# Reading a helical minibinder against UPF0235 protein HOF85_09590

The target is UPF0235 protein HOF85_09590 from Acidiferrobacteraceae bacterium, and the binder is an 86-residue minibinder. Everything below, poses and outcomes alike, comes from a structure prediction model rather than from measurement, and real binding may differ.

Target sequence: MAEDLWLQAETDGSISLRVRVIPRSRQAGFGPVRTGRLVVRITRPPVDGKANQELLKTLASALGCKRAQLSIVQGVTTRDKTVRVATPPADLPVTAGALARYLGL

Starting design: SFEAMLQELNLRAVRRTVLASERLRRAYEEGRLSEEEVRRLQRRLDRASDRFVRRLRRLRRRHDGGGGEEDEAEEAEEEAEEAEEQ

The starting design meets the target with two helices. On helix 1, N10 rests against the target's A90, V14 and T17 against V94, and V18 against the strand and loop residues A9, E10 and T11. R15 also touches T11, while R25 and Y28 reach the target's M1. On helix 2, V38 touches M1 as well. Three charged residues form salt bridges: R39 with the target's E3, D50 with R101 and R57 with D91. D46 hydrogen-bonds to T95 and sits on G97, V53 lies against D91 and P93, and L56 covers A90. The target's side of the interface is thus a loop running from P88 to T95, flanked by a strand edge and a helix.

Each mutant below is compared with the template, meaning the best design so far. Try to answer each question before reading on.

## 1. R39K

If the R39K mutant were made, would it lose grip on the target? Yes, its grip is predicted to loosen, so the starting design remains the template. In the template, R39 on helix 2 forms a salt bridge with the target's E3. The mutant has no reliable predicted pose, so the fate of that bridge can't be read. Lysine is also positively charged, so charge alone doesn't explain the drop. Arginine's broader charged group may simply suit E3 better.

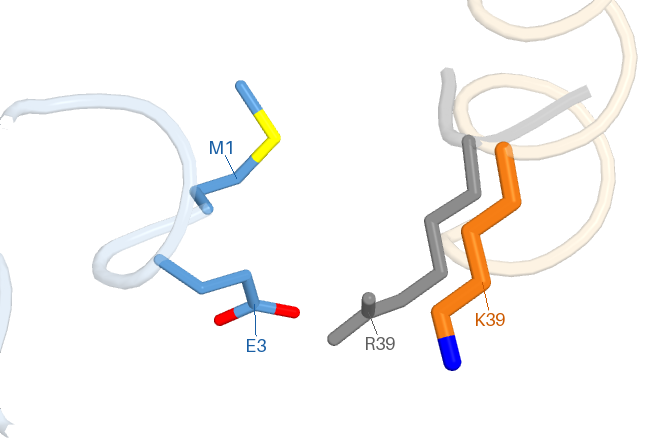
R39K beside the target's M1 and E3, with the old side chain in gray, the new one in orange and the target's residues in blue. Only one of the repeated predictions is pictured each time, with dashes for its possible hydrogen bonds; the text follows the consensus of the predictions, so the two can differ.

## 2. Y28D

I need a binder at least as good as the template. Does the Y28D mutant clear that bar? Yes, and it is predicted to surpass it, becoming the new template. Y28, on helix 1, lies against the target's M1, and the much smaller, negatively charged D28 still does. The clearer changes are on helix 2, where Q42 now hydrogen-bonds to the target's D4 and S49 to the backbone of V94. Those added polar contacts may account for the gain.

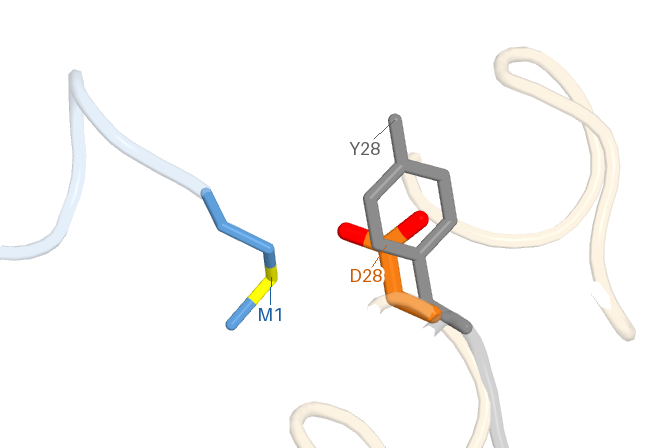
Y28D beside the target's M1.

## 3. D50Q

Thinking about D50Q for the binder. Worth it? Probably, yes: a gain in binding is predicted, and the mutant becomes the template. D50, on helix 2, forms a salt bridge with the target's R101. Q50 has no charge, so it gives up that bridge, but it hydrogen-bonds to R101 and also lies against A98. The longer side chain's added contact with A98 may outweigh the lost charge pairing.

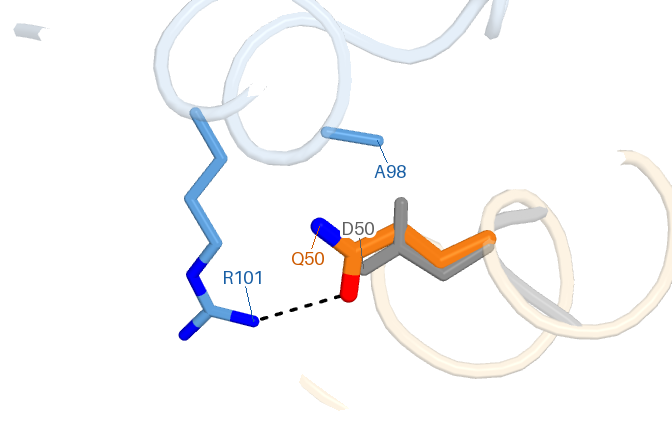
D50Q beside the target's A98 and R101.

## 4. A20I/V53I

If the A20I/V53I mutant were made, would it lose grip on the target? Yes, and by a wide margin, according to the prediction. The template stays. A20, on helix 1, has no steady contact with the target, whereas V53, on helix 2, rests on D91 and P93. With both mutations in place, the model settles on no dependable pose. Each one adds bulk, which may be hard to accommodate, but the pair can't show which mutation does the harm.

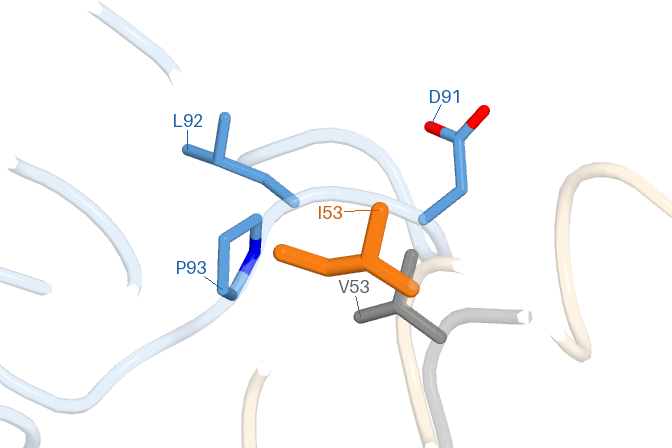
V53I, laid onto the earlier design's pose, beside the target's D91, L92 and P93.

## 5. L56Q

Does the L56Q mutant at least equal the template? Yes, and it is predicted to do better, so it takes over as the template. L56, on helix 2, makes a nonpolar contact with the target's A90. Q56 instead hydrogen-bonds to the backbone of A90 and lies against D91. Nearby, V53 gains contact with L92, while R57 loses a hydrogen bond to the backbone of D91 but keeps its salt bridge there. A polar side chain that can bond to the exposed loop backbone is a plausible reason for the gain.

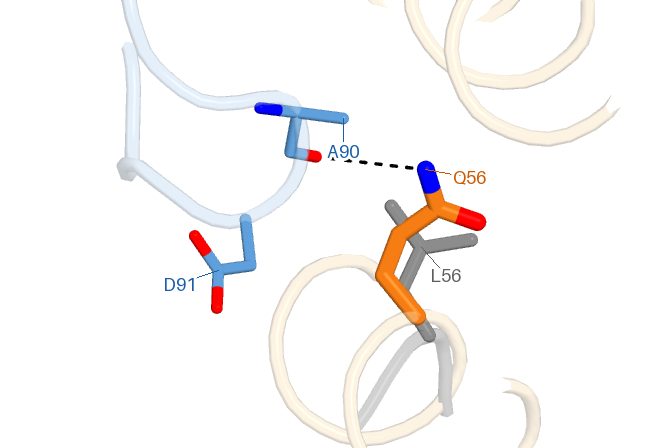
L56Q beside the target's A90 and D91.

## 6. V18I

Is V18I worth making? Probably not; binding is predicted to fall sharply, and the template is kept. V18, on helix 1, sits against the target's A9, E10 and T11, and I18 touches the same three residues. The mutation adds only one carbon to a nonpolar side chain. The listed contacts don't explain so large a drop.

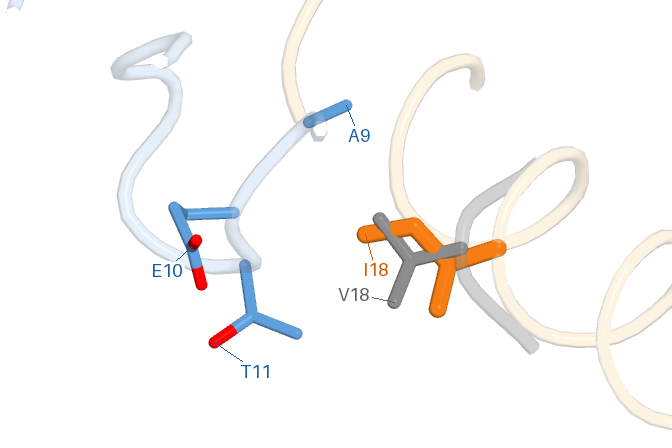
V18I beside the target's A9, E10 and T11.

## 7. N10Y

If the N10Y mutant were made, would its grip weaken? No, it is predicted to tighten, and the mutant becomes the template. N10, near the start of helix 1, touches only A90 on the target. Y10 keeps that contact and adds G13, P88 and V94, along with a hydrogen bond to the backbone of G13. The large aromatic side chain probably helps by covering more of this mostly nonpolar patch.

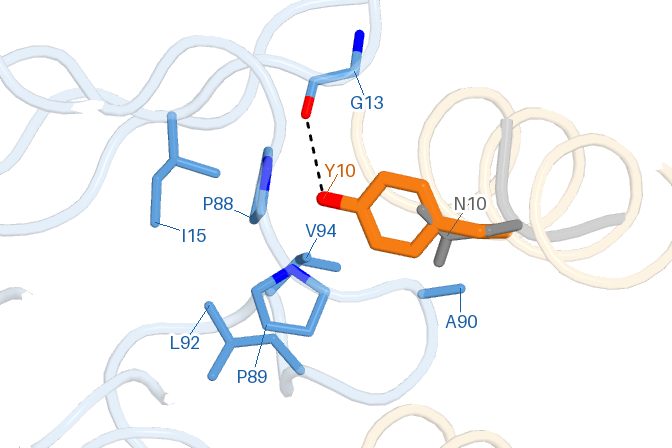
N10Y beside the target's G13, I15, P88, P89, A90, L92 and V94.

## 8. V18I

The same mutation now goes into the template that carries Y10. Does V18I clear the bar this time? Yes, it is predicted to match the template, though without beating it, so V18 stays. As before, both side chains rest on the target's A9, E10 and T11. The earlier penalty has disappeared, and the only difference between the two templates is the residue at position 10. Tolerance at position 18 therefore seems to depend on its surroundings, though the contacts don't show how.

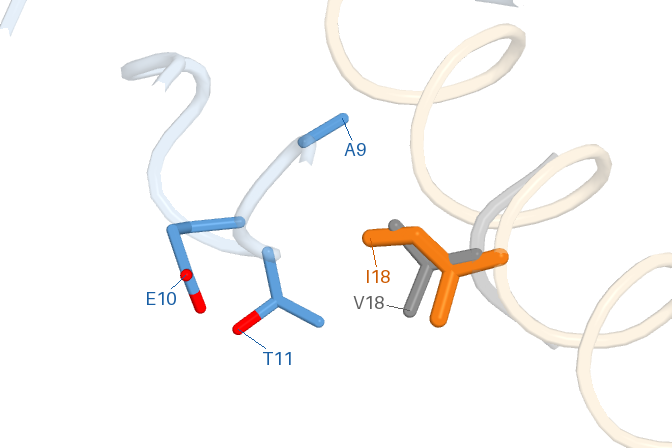
V18I, in the template carrying Y10, beside the target's A9, E10 and T11.

## 9. R15K/D46Q

Thinking about R15K/D46Q for the binder. Worth it? Probably not: a large fall in binding is predicted, and the template is unchanged. R15, on helix 1, lies against the target's T11 and hydrogen-bonds to its backbone. D46, on helix 2, hydrogen-bonds to T95 and touches G97. The mutant has no trustworthy pose in which to check either set of contacts. Disturbing two polar anchors at once may be the problem, but the share of each is unknown.

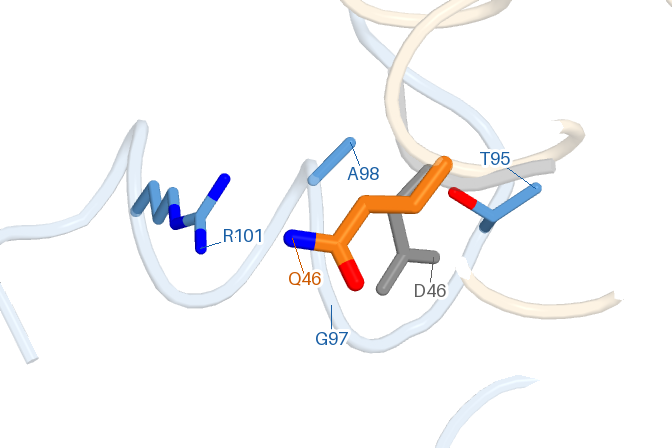
D46Q beside the target's T95, G97, A98 and R101.

## 10. Y10N/V53I

If the Y10N/V53I mutant were made, would it lose grip on the target? Yes, its predicted grip is far looser, and the template stands. Y10N undoes an earlier gain, putting at risk the contacts with the target's G13, P88, A90 and V94. V53I enlarges a side chain that sits on D91 and P93. No convincing pose emerges for the pair. Losing the tyrosine's broad aromatic surface is a likely contributor, but the role of V53I can't be separated out.

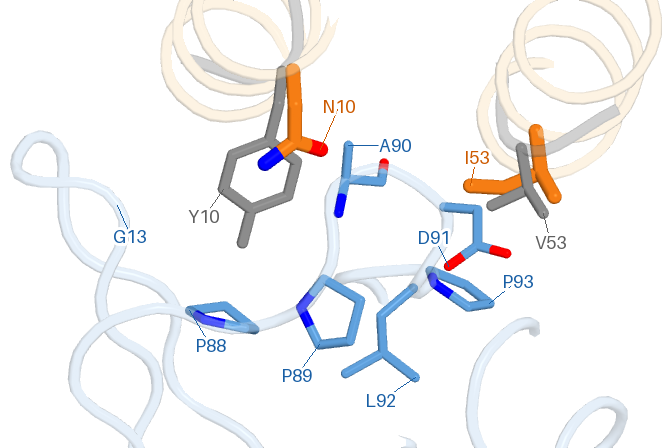
Y10N/V53I beside the target's G13, P88, P89, A90, D91, L92 and P93.

## 11. L45G

Does the L45G mutant hold up against the template? Yes, it is predicted to match it, and with no gain on offer the template remains. L45, on helix 2, only grazes the target's T95, and G45 does much the same. A side chain that contributes so little contact probably has little to lose at the interface.

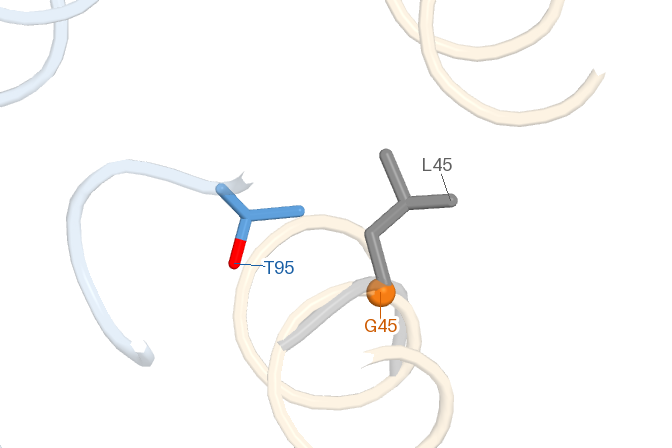
L45G beside the target's T95.

## 12. F52N

Would F52N be worth making? Probably not; binding is predicted to drop by a large amount, so F52 is retained. F52, on helix 2, has only a marginal contact with the target's A90, and the mutant yields no firm pose. Such a slight contact can't explain the size of the loss. Exchanging a large aromatic side chain for a small polar one may instead upset packing within the binder.

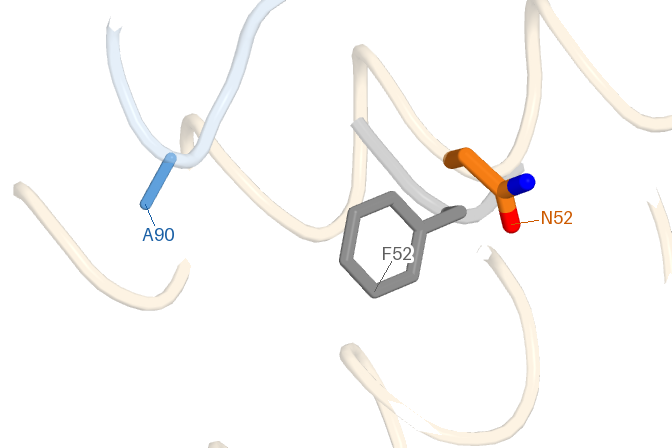
F52N, laid onto the earlier design's pose, beside the target's A90.

## 13. L11E/V38A

If the L11E/V38A mutant were made, would it lose grip on the target? Yes, heavily, by this prediction, and the template is kept. L11, on helix 1, lightly brushes the target's T11, D12 and G13, while E11 brushes only D12. V38, on helix 2, rests on M1, and A38 has no steady contact. Y10 and R15 also lose their hydrogen bonds to the backbones of G13 and T11. Placing a negative glutamate near negative D12 is a plausible fault, though V38A may share the blame.

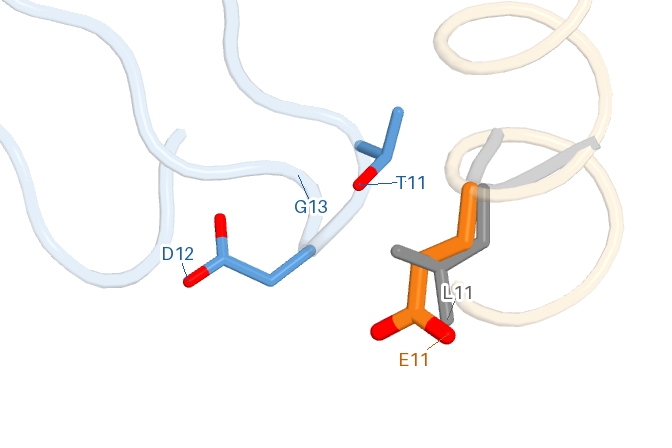
L11E beside the target's T11, D12 and G13.

## 14. Q50I/Q56V

Does the Q50I/Q56V mutant meet the standard set by the template? Yes, and it is predicted to exceed it, so it becomes the new template. Both positions are on helix 2. I50 keeps the contact with the target's A98. V56 gives up the hydrogen bond to the backbone of A90 but lies against both A90 and D91. R57 loses some contact with D91, and R54 ends up near R101, a pairing of like charges. Nonpolar side chains probably suit the two alanines, but the gain belongs to the pair.

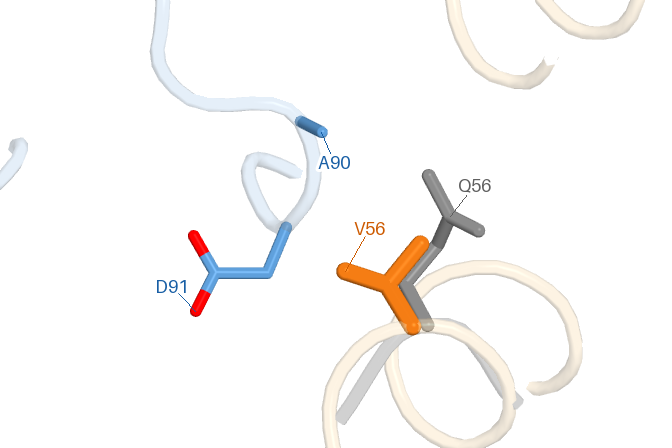
Q56V beside the target's A90 and D91.

## 15. D46H

Thinking about D46H for the binder. Worth it? Probably not; binding is predicted to fall, and D46 stays. H46 keeps the hydrogen bond to the target's T95 and the contact with G97, and it adds contact with T95 itself. R57 also gains contact with Y102. On contacts alone the mutant looks no poorer, so they don't explain the loss. The missing negative charge is one possible reason.

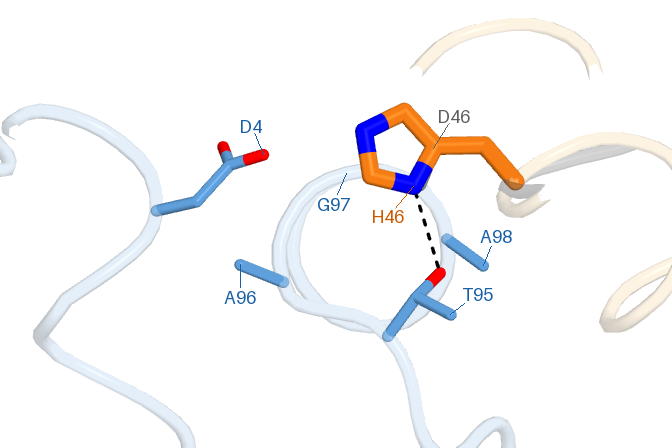
D46H beside the target's D4, T95, A96, G97 and A98.

## 16. R57W

If the R57W mutant were made, would it lose grip on the target? No, its grip is predicted to stay about the same, and the template is unchanged. R57, on helix 2, forms a salt bridge with the target's D91. W57 replaces it with a hydrogen bond to D91 and direct packing against it. The new contacts seem to make up for the lost charge pairing.

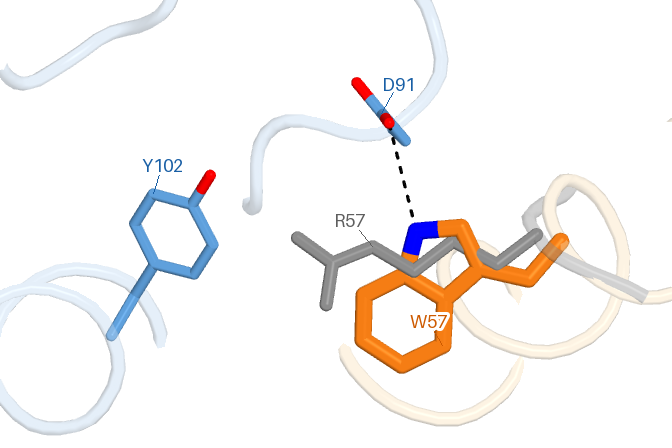
R57W beside the target's D91 and Y102.

## 17. Q7M/D28E

Does the Q7M/D28E mutant come up to the template's level? Yes, it is predicted to equal it, which is no reason to replace it. Q7, on helix 1, has no steady contact with the target, and M7 merely grazes T87 and P88. D28 and E28 both lightly touch M1 and carry the same charge. Elsewhere, I50 gains contact with Y102 while Q42 loses its hydrogen bond to D4. These small changes may roughly cancel.

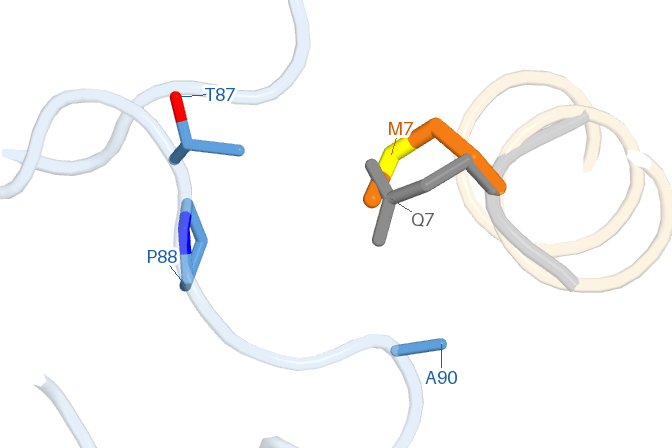
Q7M beside the target's T87, P88 and A90.

## The final design

The best design is the template from Q50I/Q56V. Relative to the start it carries N10Y, Y28D, D50I and L56V, and it is predicted to bind far better.

Final design: SFEAMLQELYLRAVRRTVLASERLRRADEEGRLSEEEVRRLQRRLDRASIRFVRRVRRLRRRHDGGGGEEDEAEEAEEEAEEAEEQ

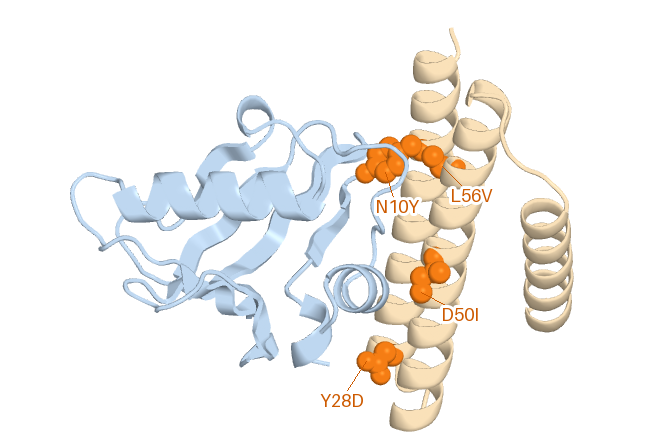
The whole final complex, with the target in pale blue, the binder in pale orange and the side chains that differ from the start as orange spheres.

## What this target wants from a binder

The predictions favor a binder whose helices cover the target's loop from P88 to V94 with nonpolar side chains and hold its edges with polar ones. On helix 1, position 10 favors a large aromatic residue, with V14 and T17 beside it on V94. Valine is the safe choice at 18, since isoleucine ranges from harmful to neutral depending on the template. R15 is best left alone, although its only test is a paired one.

On helix 2, position 50 favors a side chain that reaches A98, and aspartate is the weakest of the three tried. Position 56 accepts glutamine or valine over leucine, with valine tested only alongside I50. D46 is worth keeping, as both replacements do worse, one of them in a pair. Position 57 can hold D91 with either arginine or tryptophan.

The predictions advise against replacing R39 with lysine or F52 with asparagine. They also give reason for caution over extra bulk at V53 and a negative charge at position 11, though both were tried only in pairs. The broader lesson is that a contact list is a guide, not a verdict: F52 hardly meets the target yet seems to matter greatly, while H46 keeps its contacts and still loses ground.